Client: The target is a rhodanese-like domain-containing protein from Gammaproteobacteria, and the sequence may be only one domain of it. Rhodanese-like domains are best known for sulfur-transfer chemistry. The binder is an antibody Fv, a VH paired with a VL.
Target sequence: MSVNWISPAQFSELNLSLKNDILCLDIRSEQEHQLSHIPGSCLVTPHNIAHVRAESLLVYCQSGIRTERLSQTLENLQNKQIYLLEGGLDAWKAKGMKTQG
Starting design: VH: EVQLQESGPSLVKPSQTLSLTCSVTGDSVTRRENSWIRKFPGNKLEYMGYIASLGKTGYHPSLKSRISITRDTSKNQHYLQLSSVTTEDTATYYCANGALVYWGEGTLVTVSA VL: DIVLTQSPATLSVTPGDSVSLSCRASQSVELNLHWYQQKSHESPRLLIKYASWLQSGIPSRFSGSGSGTDFTLSINSVETEDFGMYFCQQDLSFIPTFGGGTKLEIK

Folding the sequences together gives this model.
């Protein structure tokens, strides 16, 4: 398993084909997700991430700390490319990127 | 595999600044979150704060005005500074790495006149 | 602050007994609840992450369950090396909090 930080700017600069292959996962609460989230992202629990079919994931929380804490546990999961959103949804919004909610 | 060792004074006078060092071996201090936790007499644990892998810090609200957590990547160390200590800051201080996965041995710090 | 209340405060058992330790959160922490053991003169040892994920090197007699506000650490057939303190810890908030602990002691 490969786990790497990616900033909102780096994500926005990815080739469109690569972005379309990345599934965005929100590990926040349902209430946080409903208020504002990355368009197309799925709300998941820590236990559900291992069962997601996509091979490349962008995992985010509000500021990045919850995703960092989770990532060490997830390193034992196999065959996935995991990106962690640097600065979380806060940084995403600060860069002016779209949200839904 | 990751090992941590706290170092610093065991006795600090009231109003002084407590300064502790955590030396990390087996991994880079920047790879994961590093944090400080203390255990008071009576076995109560308090999470004091963290420095995340990318350098952002977060502190317990009750400590925010007097705590600082920093690191030195060339020495592979991170540091706690707690200013204006009182006898109520007497505790065993632990450093930890990776969302509280690895813990140091702990160091007792007594604040006494 | 999210308050974690552990019960009982002390649990006296004979080796071979099976036990359950409770952790109750003042508000939902979802699955962000972790368990630690601390023996005398040692630092805390991580047992379980995210309510039920048993950590590498921890004996299979340990297990965890629960979600939201109610969590349980179970030890099936307690061994002499299991006596000590047990703490729950949540990190749904960016500043984690700990429970007050349960002391597991020999009867």
């Amino acid at each position: 398993m490969s786990v790497n930080w990616i900033s909102p700017a780096q994500f926005s600069e990815l080739n469109l084909s690569l972005k379309n292959d990345i599934l965005c996962l929100d590990i926040r609460s349902e209430q946080e997700h409903q208020l504002s989230h990355i368009p197309g992202s799925c709300l998941v629990t820590p236990h559900n991430i291992a069962h997601v079919r996509a091979e490349s994931l962008l995992v985010y929380c509000q500021s990045g700390i919850r995703t960092e804490r989770l990532s060490q546990t997830l390193e034992n999961l196999q065959n996935k490319q995991i990106y962690l959103l640097e600065g979380g949804l806060d940084a995403w919004k600060a860069k002016g990127m779209k949200t839904q909610g | 595999e990751v090992q941590l060792q706290e170092s610093g004074p065991s006795l600090v006078k009231p109003s002084q600044t407590l300064s502790l060092t955590c030396s990390v071996t087996g991994d880079s201090v920047t790879r994961r979150e590093n944090s400080w936790i203390r255990k008071f007499p009576g076995n109560k644990l308090e999470y004091m704060g963290y420095i995340a892998s990318l350098g952002k810090t977060g502190y317990h609200p009750s400590l925010k005005s007097r705590i600082s957590i920093t690191r030195d990547t060339s020495k592979n160390q991170h540091y706690l500074q707690l200013s204006s200590v009182t006898t109520e800051d007497t505790a065993t201080y632990y450093c930890a790495n990776g969302a509280l996965v690895y813990w140091g041995e702990g160091t007792l710090v007594t604040v006494s006149a | 602050d999210i308050v974690l209340t552990q019960s009982p405060a002390t649990l006296s058992v004979t080796p071979g007994d099976s036990v359950s330790l409770s952790c109750r959160a003042s508000q939902s922490v979802e699955l962000n609840l972790h368990w630690y053991q601390q023996k005398s003169h040692e630092s805390p040892r991580l047992l379980i992450k995210y309510a039920s994920w048993l950590q590498s090197g921890i004996p299979s007699r340990f297990s965890g369950s629960g979600s939201g506000t109610d969590f349980t650490l179970s030890i099936n057939s307690v061994e002499t090396e299991d006596f000590g303190m047990y703490f729950c810890q949540q990190d749904l908030s960016f500043i984690p909090t700990f429970g007050g602990g349960t002391k597991l002691e020999i009867k």
What does the site look like?

Consultant: Numbering runs sequentially along each chain. The site centers on a target helix carrying I65, E68, R69, Q72, T73 and E75, flanked by W5, S29, the T45-P46-H47 loop and E86. It mixes charged, polar and greasy patches. In the starting design, VH E33 forms a salt bridge with target R69, VH R31 and R32 pair with target E75, and VH Y50 packs against target I65. VL Y50 and W53 cover the loop around P46 and H47. Every structure and every verdict here is computed from a modelled interface, not measured.

Client: The first edit is K to Y at position 49 of VL, a framework residue that only grazes target T73. Might this mutant be expected to bind more poorly?

Consultant: Yes, much poorer binding is predicted, so the starting design stays the best design so far. The model finds no reliable placement for Y49. K49 makes little contact, so contacts alone don't explain the drop; losing a positive charge for a bulky ring may matter.

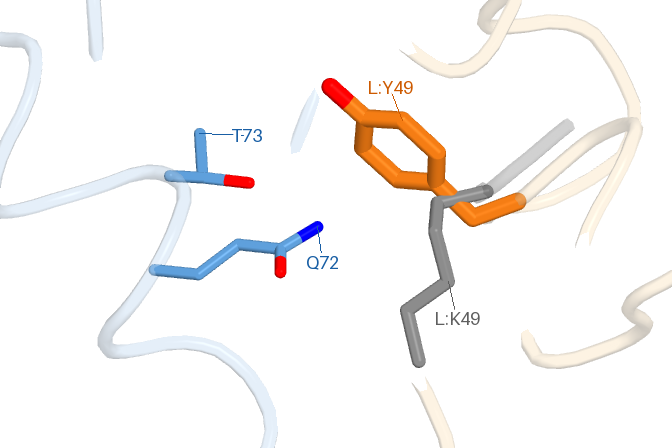
VL K to Y at position 49, near target Q72 and T73, with the old side chain in gray, the new one in orange and the target's residues in blue. The close-ups each come from a single predicted structure, whose polar contacts are dashed; the text goes by what most predictions agree on, which may be fewer bonds.

Client: Next, F to D at position 94 of VL, in CDR-L3. F94 holds target R69 through a backbone H-bond. Is predicted binding up, down or flat?

Consultant: Up, so this edit is carried forward. D94 keeps the same backbone H-bond. The likely gain is charge: an acidic side chain now sits near the basic R69.

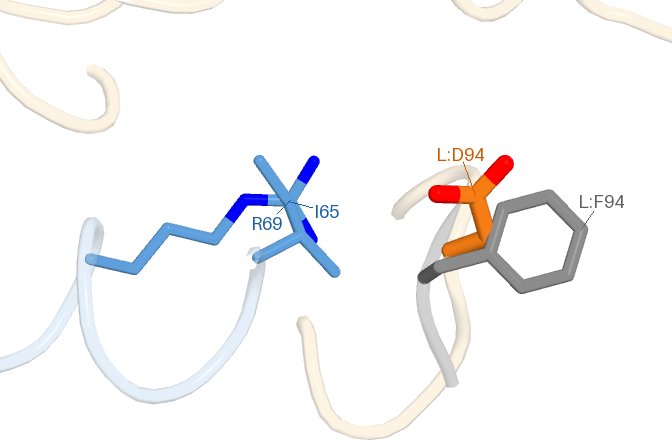
VL F to D at position 94, with target I65 and R69.

Client: Now W to N at position 53 of VL, in CDR-L2. W53 packs against target P46, H47 and T73. Is the mutant worth pursuing for binding?

Consultant: Yes, it is predicted to bind better, and it becomes the best design so far. N53 only brushes H47, while neighboring VL S52 gains an H-bond to H47. Perhaps the smaller side chain gives that neighbor room, though the contacts don't fully explain a gain after so much packing is lost.

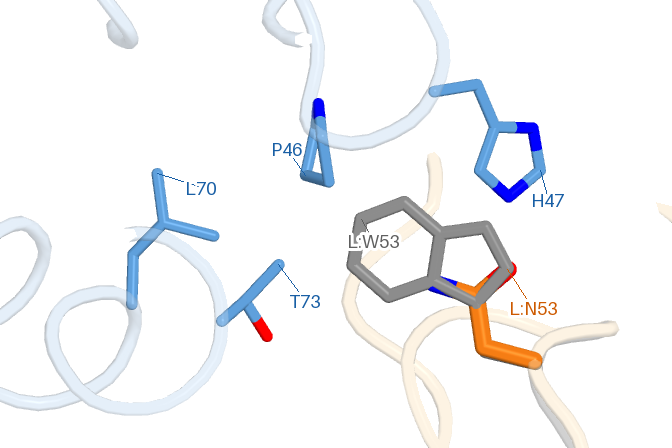
VL W to N at position 53, with target P46, H47, L70 and T73.

Client: Three edits together: E to R at position 33 of VH, Y to W at position 50 of VL, and D to P at position 94 of VL. E33 has its salt bridge with target R69 and a backbone H-bond to E68; VL Y50 packs on P46 and L70 and has a backbone H-bond to H47; D94 has its backbone H-bond to R69. Does this mutant bind less or more avidly than the best design so far?

Consultant: Far less avidly, according to the prediction, so none of the three is kept. No trustworthy pose emerges, so there are no new contacts to read. R33 would set positive charge against R69, a plausible contributor, but the edits can't be separated.

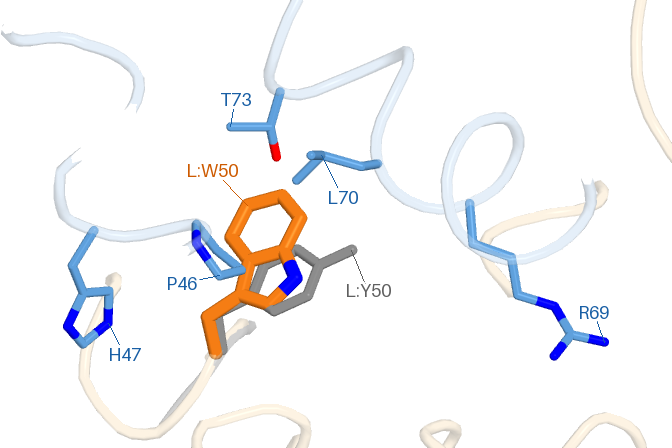
VL Y to W at position 50, laid onto the earlier design's pose, with target P46, H47, R69, L70 and T73.

Client: Another trio: Y to V at position 50 of VH, K to R at position 56 of VH, and L to F at position 92 of VL. VH Y50 packs on target I65, K56 lies close to S63, and L92 lightly meets R66. Does this leave the target bound more firmly?

Consultant: No, much less firmly, by prediction, and the best design so far is unchanged. R56 gains an H-bond to the backbone of S63, and F92 packs on S29. However, V50 hardly reaches I65, and the salt bridges from VH R31 and R32 to E75 disappear. The smaller V50 may leave a gap, but no single edit can be blamed.

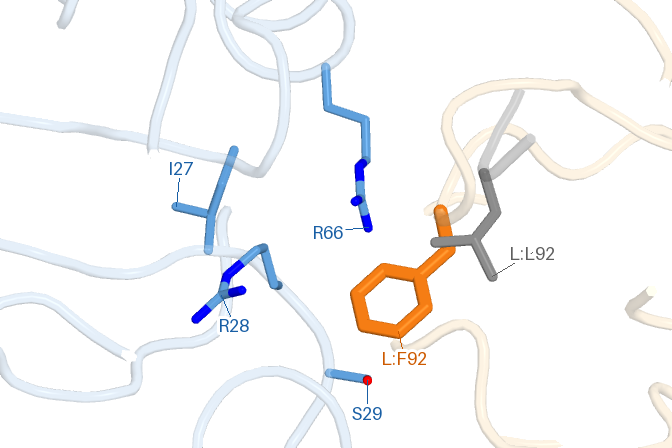
VL L to F at position 92, with target I27, R28, S29 and R66.

Client: Next, Y to F at position 50 of VH, L to Q at position 54 of VH, and K to R at position 49 of VL. Y50 packs on target I65, L54 on W5 and E86, and K49 skims R69. Does predicted binding go down?

Consultant: No, it stays about level, so the edits are not carried forward. F50 still packs on I65, Q54 keeps W5 but loses E86, and R49 forms an H-bond to the backbone of R69. F50 keeps the aromatic ring and R49 the positive charge, which may be why the combination is tolerated.

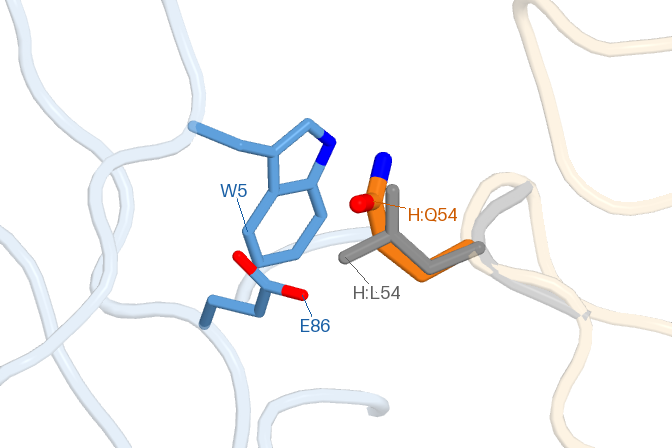
VH L to Q at position 54, with target W5 and E86.

Client: Then S to D at position 93 of VL, where S93 makes a backbone H-bond to target R69. Might this mutant be expected to bind more poorly?

Consultant: No, binding should be about the same, and the best design so far stands. D93 keeps that backbone H-bond. Its added negative charge finds no new partner, which probably explains the lack of change.

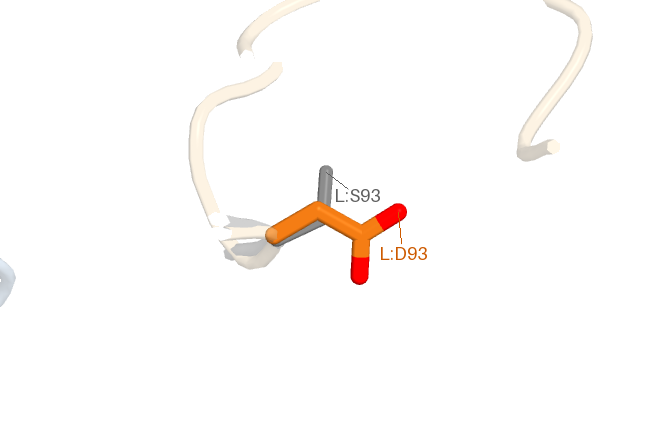
VL S to D at position 93; no target residue is close enough to be drawn.

Client: Now Y to W at position 50 of VH, alone. Y50 packs on target I65. Up, down or flat?

Consultant: Down by a wide margin, in the model's view, so Y50 stays. W50 still packs on I65, but VH V101 loses Q72, and VL Y50 and S52 lose their H-bonds to H47. The larger ring system may push the chains out of their best fit.

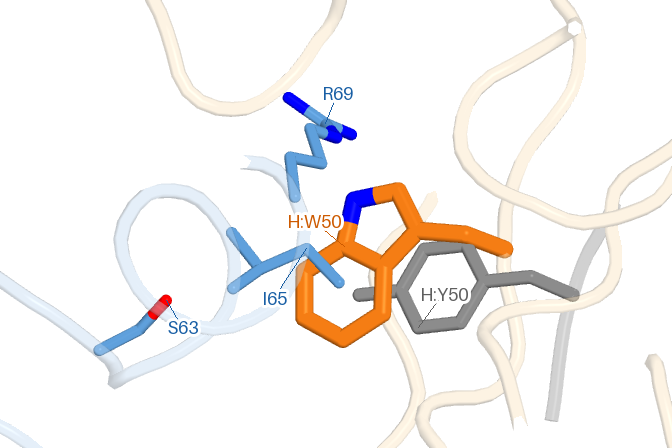
VH Y to W at position 50, with target S63, I65 and R69.

Client: S to G at position 53 of VH comes next. S53 makes side-chain H-bonds to target W5 and E68, plus a backbone H-bond to E68. Is it worth pursuing for binding?

Consultant: No, it is predicted to bind much worse, and S53 is retained. G53 keeps only the backbone H-bond to E68. With no side chain, it cannot make the other H-bonds, a likely cause of the loss.

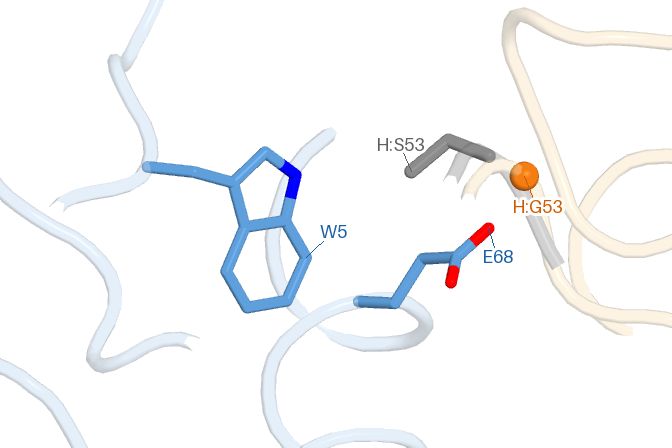
VH S to G at position 53, with target W5 and E68.

Client: What about L to I at position 54 of VH? L54 packs on target W5 and E86. Is binding less or more avid than in the best design so far?

Consultant: Less avid, the prediction says, so L54 stays. I54 keeps W5 but loses E86, and VH V101 loses Q72. The different branching may fit less well, but the contacts give no firm explanation: Q54 also lost E86, in a combination that held level.

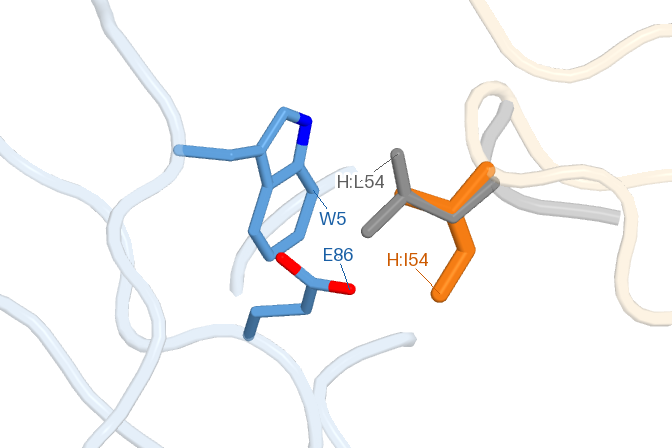
VH L to I at position 54, with target W5 and E86.

Client: Three at once: V to E at position 101 of VH, S to G at position 52 of VL, and L to W at position 92 of VL. V101 packs on target Q72, S52 has an H-bond to H47, and L92 lightly meets R66. Is the target held more firmly?

Consultant: Yes, more firmly, by prediction, and all three edits are carried forward. E101 still packs on Q72, G52 gives up its H-bond, and W92 now packs on R28, S29 and R66. VH R32 trades its salt bridge with E75 for an H-bond to S71. The broad W92 surface is an attractive explanation, but the edits arrive together.

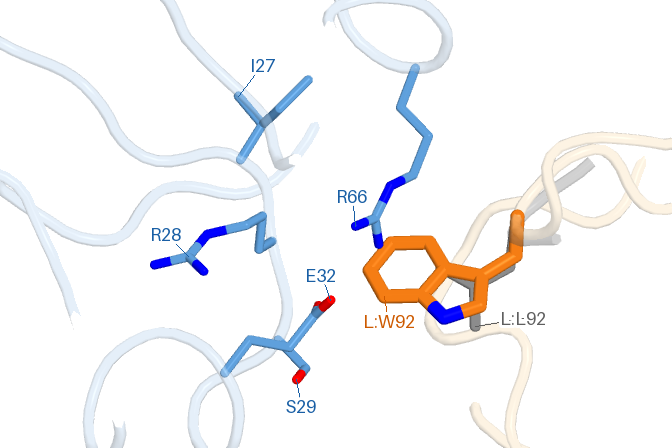
VL L to W at position 92, with target I27, R28, S29, E32 and R66.

Client: Y to K at position 50 of VH, again where Y50 packs on target I65. Does predicted binding go down?

Consultant: Yes, sharply, so Y50 remains. The model offers no dependable pose. K50 replaces an aromatic ring with a positive charge, probably a poor match for greasy I65 with basic R69 nearby.

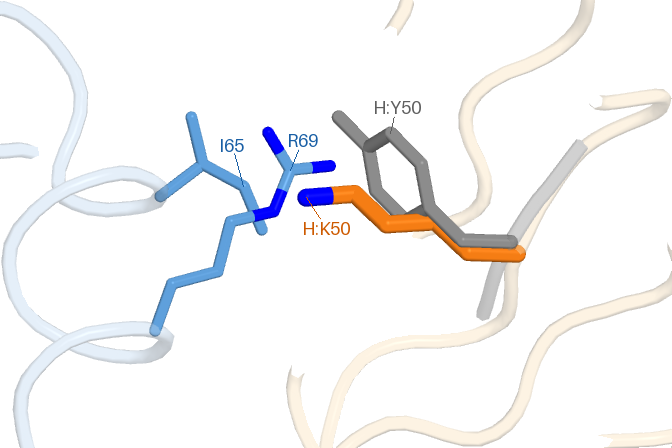
VH Y to K at position 50, laid onto the earlier design's pose, with target I65 and R69.

Client: Now a VL trio: L to Q at position 31, K to Y at position 49, and W to P at position 92. L31 packs on target T45 and H47, K49 has no steady contact, and W92 packs on R28, S29 and R66. Might poorer binding be expected?

Consultant: Yes, much poorer, and the best design so far is unchanged. Q31 gains an H-bond to T45 and keeps H47, but P92 has only a slight touch on R66. Losing the broad aromatic surface may hurt. So may Y49, since that edit alone was predicted to be harmful in the starting design.

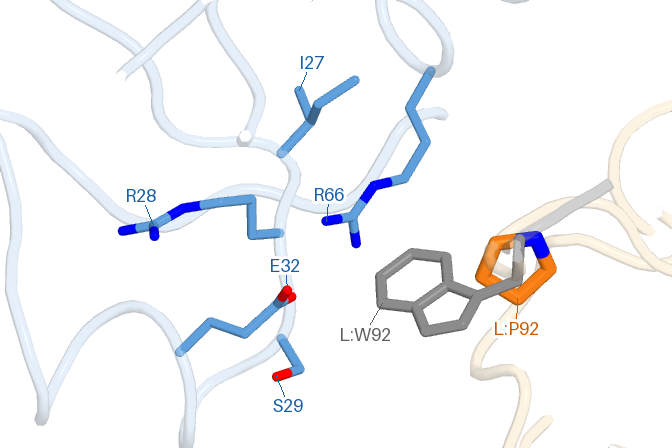
VL W to P at position 92, with target I27, R28, S29, E32 and R66.

Client: A to S at position 52 of VH, E to D at position 101 of VH, and W to L at position 92 of VL. A52 sits lightly by target I65 and E68, E101 packs on Q72, and W92 on R28, S29 and R66. Up, down or flat?

Consultant: Down, and by a lot, as modelled, so none is adopted. L92 keeps only a slight contact with R66, D101 barely meets Q72, and S52 adds nothing clear. The smaller L92 covers less of the target, a possible reason, though the three effects stay entangled.

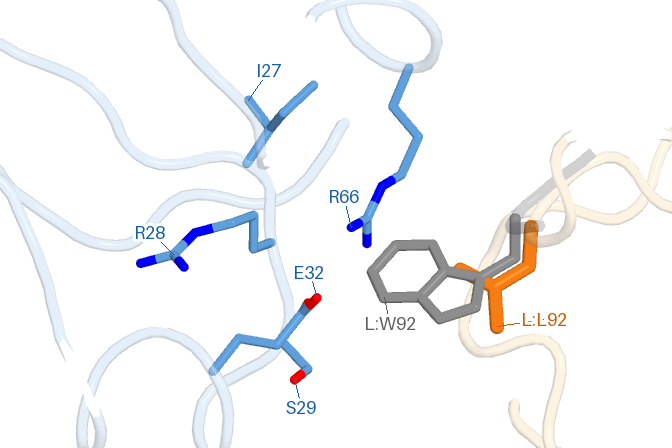
VL W to L at position 92, with target I27, R28, S29, E32 and R66.

Client: Consider R to Y at position 31 of VH, where R31 forms a salt bridge with target E75. Worth pursuing for binding?

Consultant: Not for binding; it is predicted to be about unchanged, and R31 stays. Y31 makes an H-bond to E75, while VH R32 regains its own salt bridge there. That second arginine may compensate.

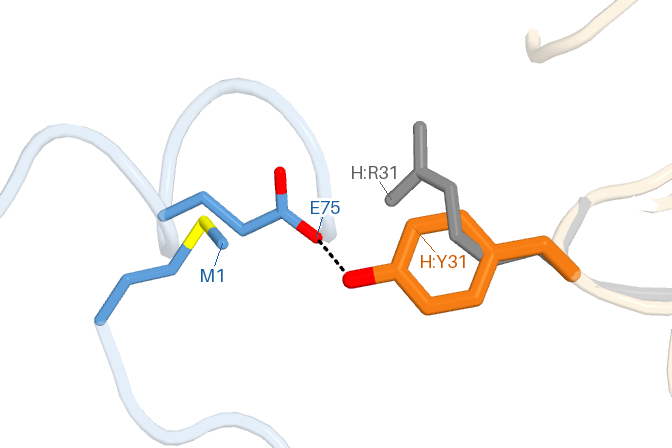
VH R to Y at position 31, with target M1 and E75.

Client: And R to L at position 31 of VH, removing the same salt bridge with target E75? Less or more avid?

Consultant: About equally avid, by prediction, so the best design so far is kept. L31 has no steady contact, but VH R32 again takes up the salt bridge with E75, at the cost of its H-bond to S71. The same compensation would fit.

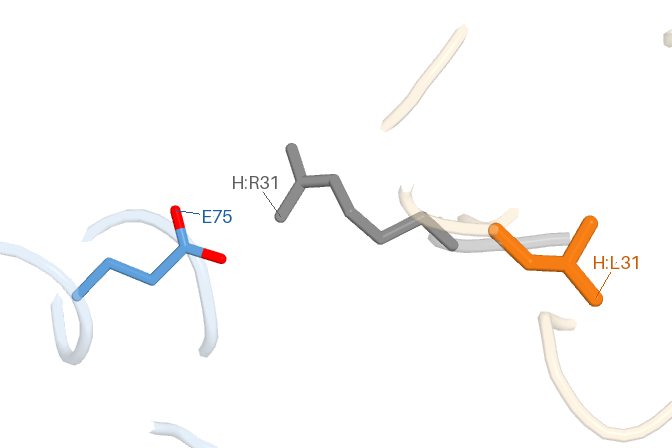
VH R to L at position 31, with target E75.

Client: Then E to V at position 101 of VH, undoing one earlier edit. E101 packs on target Q72. Does this bind more firmly?

Consultant: No, just about as firmly, in the prediction, so E101 stays. V101 only grazes Q72, while VH R32 packs there and regains its salt bridge with E75. Those gains may offset the weaker contact. It also suggests that E101 isn't what drove the improvement seen with G52 and W92.

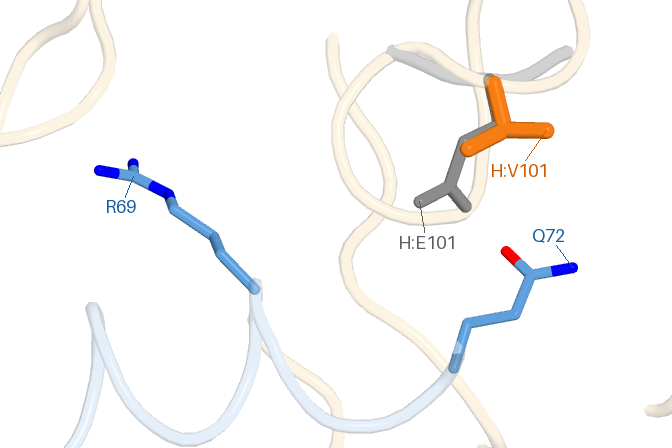
VH E to V at position 101, with target R69 and Q72.

Client: So which design is the overall best?

Consultant: The one with E101 in VH and G52, N53, W92 and D94 in VL. It is predicted to bind far better than the starting design.
Final design: VH: EVQLQESGPSLVKPSQTLSLTCSVTGDSVTRRENSWIRKFPGNKLEYMGYIASLGKTGYHPSLKSRISITRDTSKNQHYLQLSSVTTEDTATYYCANGALEYWGEGTLVTVSA VL: DIVLTQSPATLSVTPGDSVSLSCRASQSVELNLHWYQQKSHESPRLLIKYAGNLQSGIPSRFSGSGSGTDFTLSINSVETEDFGMYFCQQDWSDIPTFGGGTKLEIK

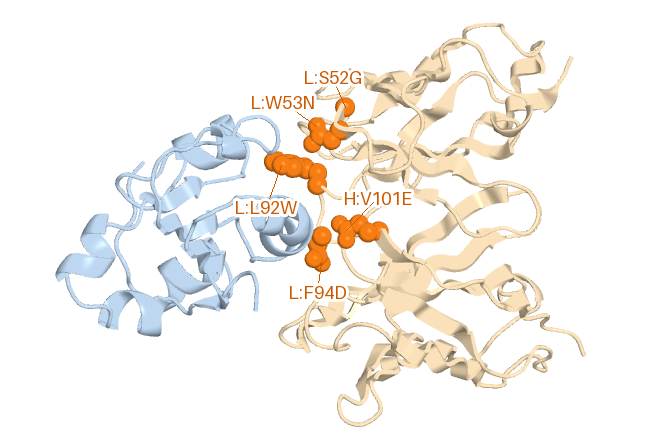
The whole final complex, with the target in pale blue, the binder in pale orange, and the side chains that differ from the start as orange spheres.

Client: What does this target want from a binder?

Consultant: The predictions favor an aromatic ring of the right size at VH position 50, against target I65. Y works and F is tolerated in a combination; W and K alone are predicted to be harmful, and V fares badly in company. Keep S at VH position 53 for its H-bonds to W5 and E68, and L at 54 over I, though Q is tolerated in a combination. Keep E33 opposite R69: its reversal to R failed, but only alongside other edits.

In VL, D at position 94 suits the surroundings of R69, whereas another acid at 93 adds nothing. N at 53 is favored over bulky W. At 92, W looks best for covering R28, S29 and R66, since F, P and L all appear in much weaker mutants, though never alone. At 49, avoid Y; K is safe, and R is tolerated in a combination.

VH positions 31 and 101 are forgiving: R, Y and L are about equal at 31, as are E and V at 101. Spend little effort there, and protect the well-fitted center. Whether any of these designs truly binds remains unknown.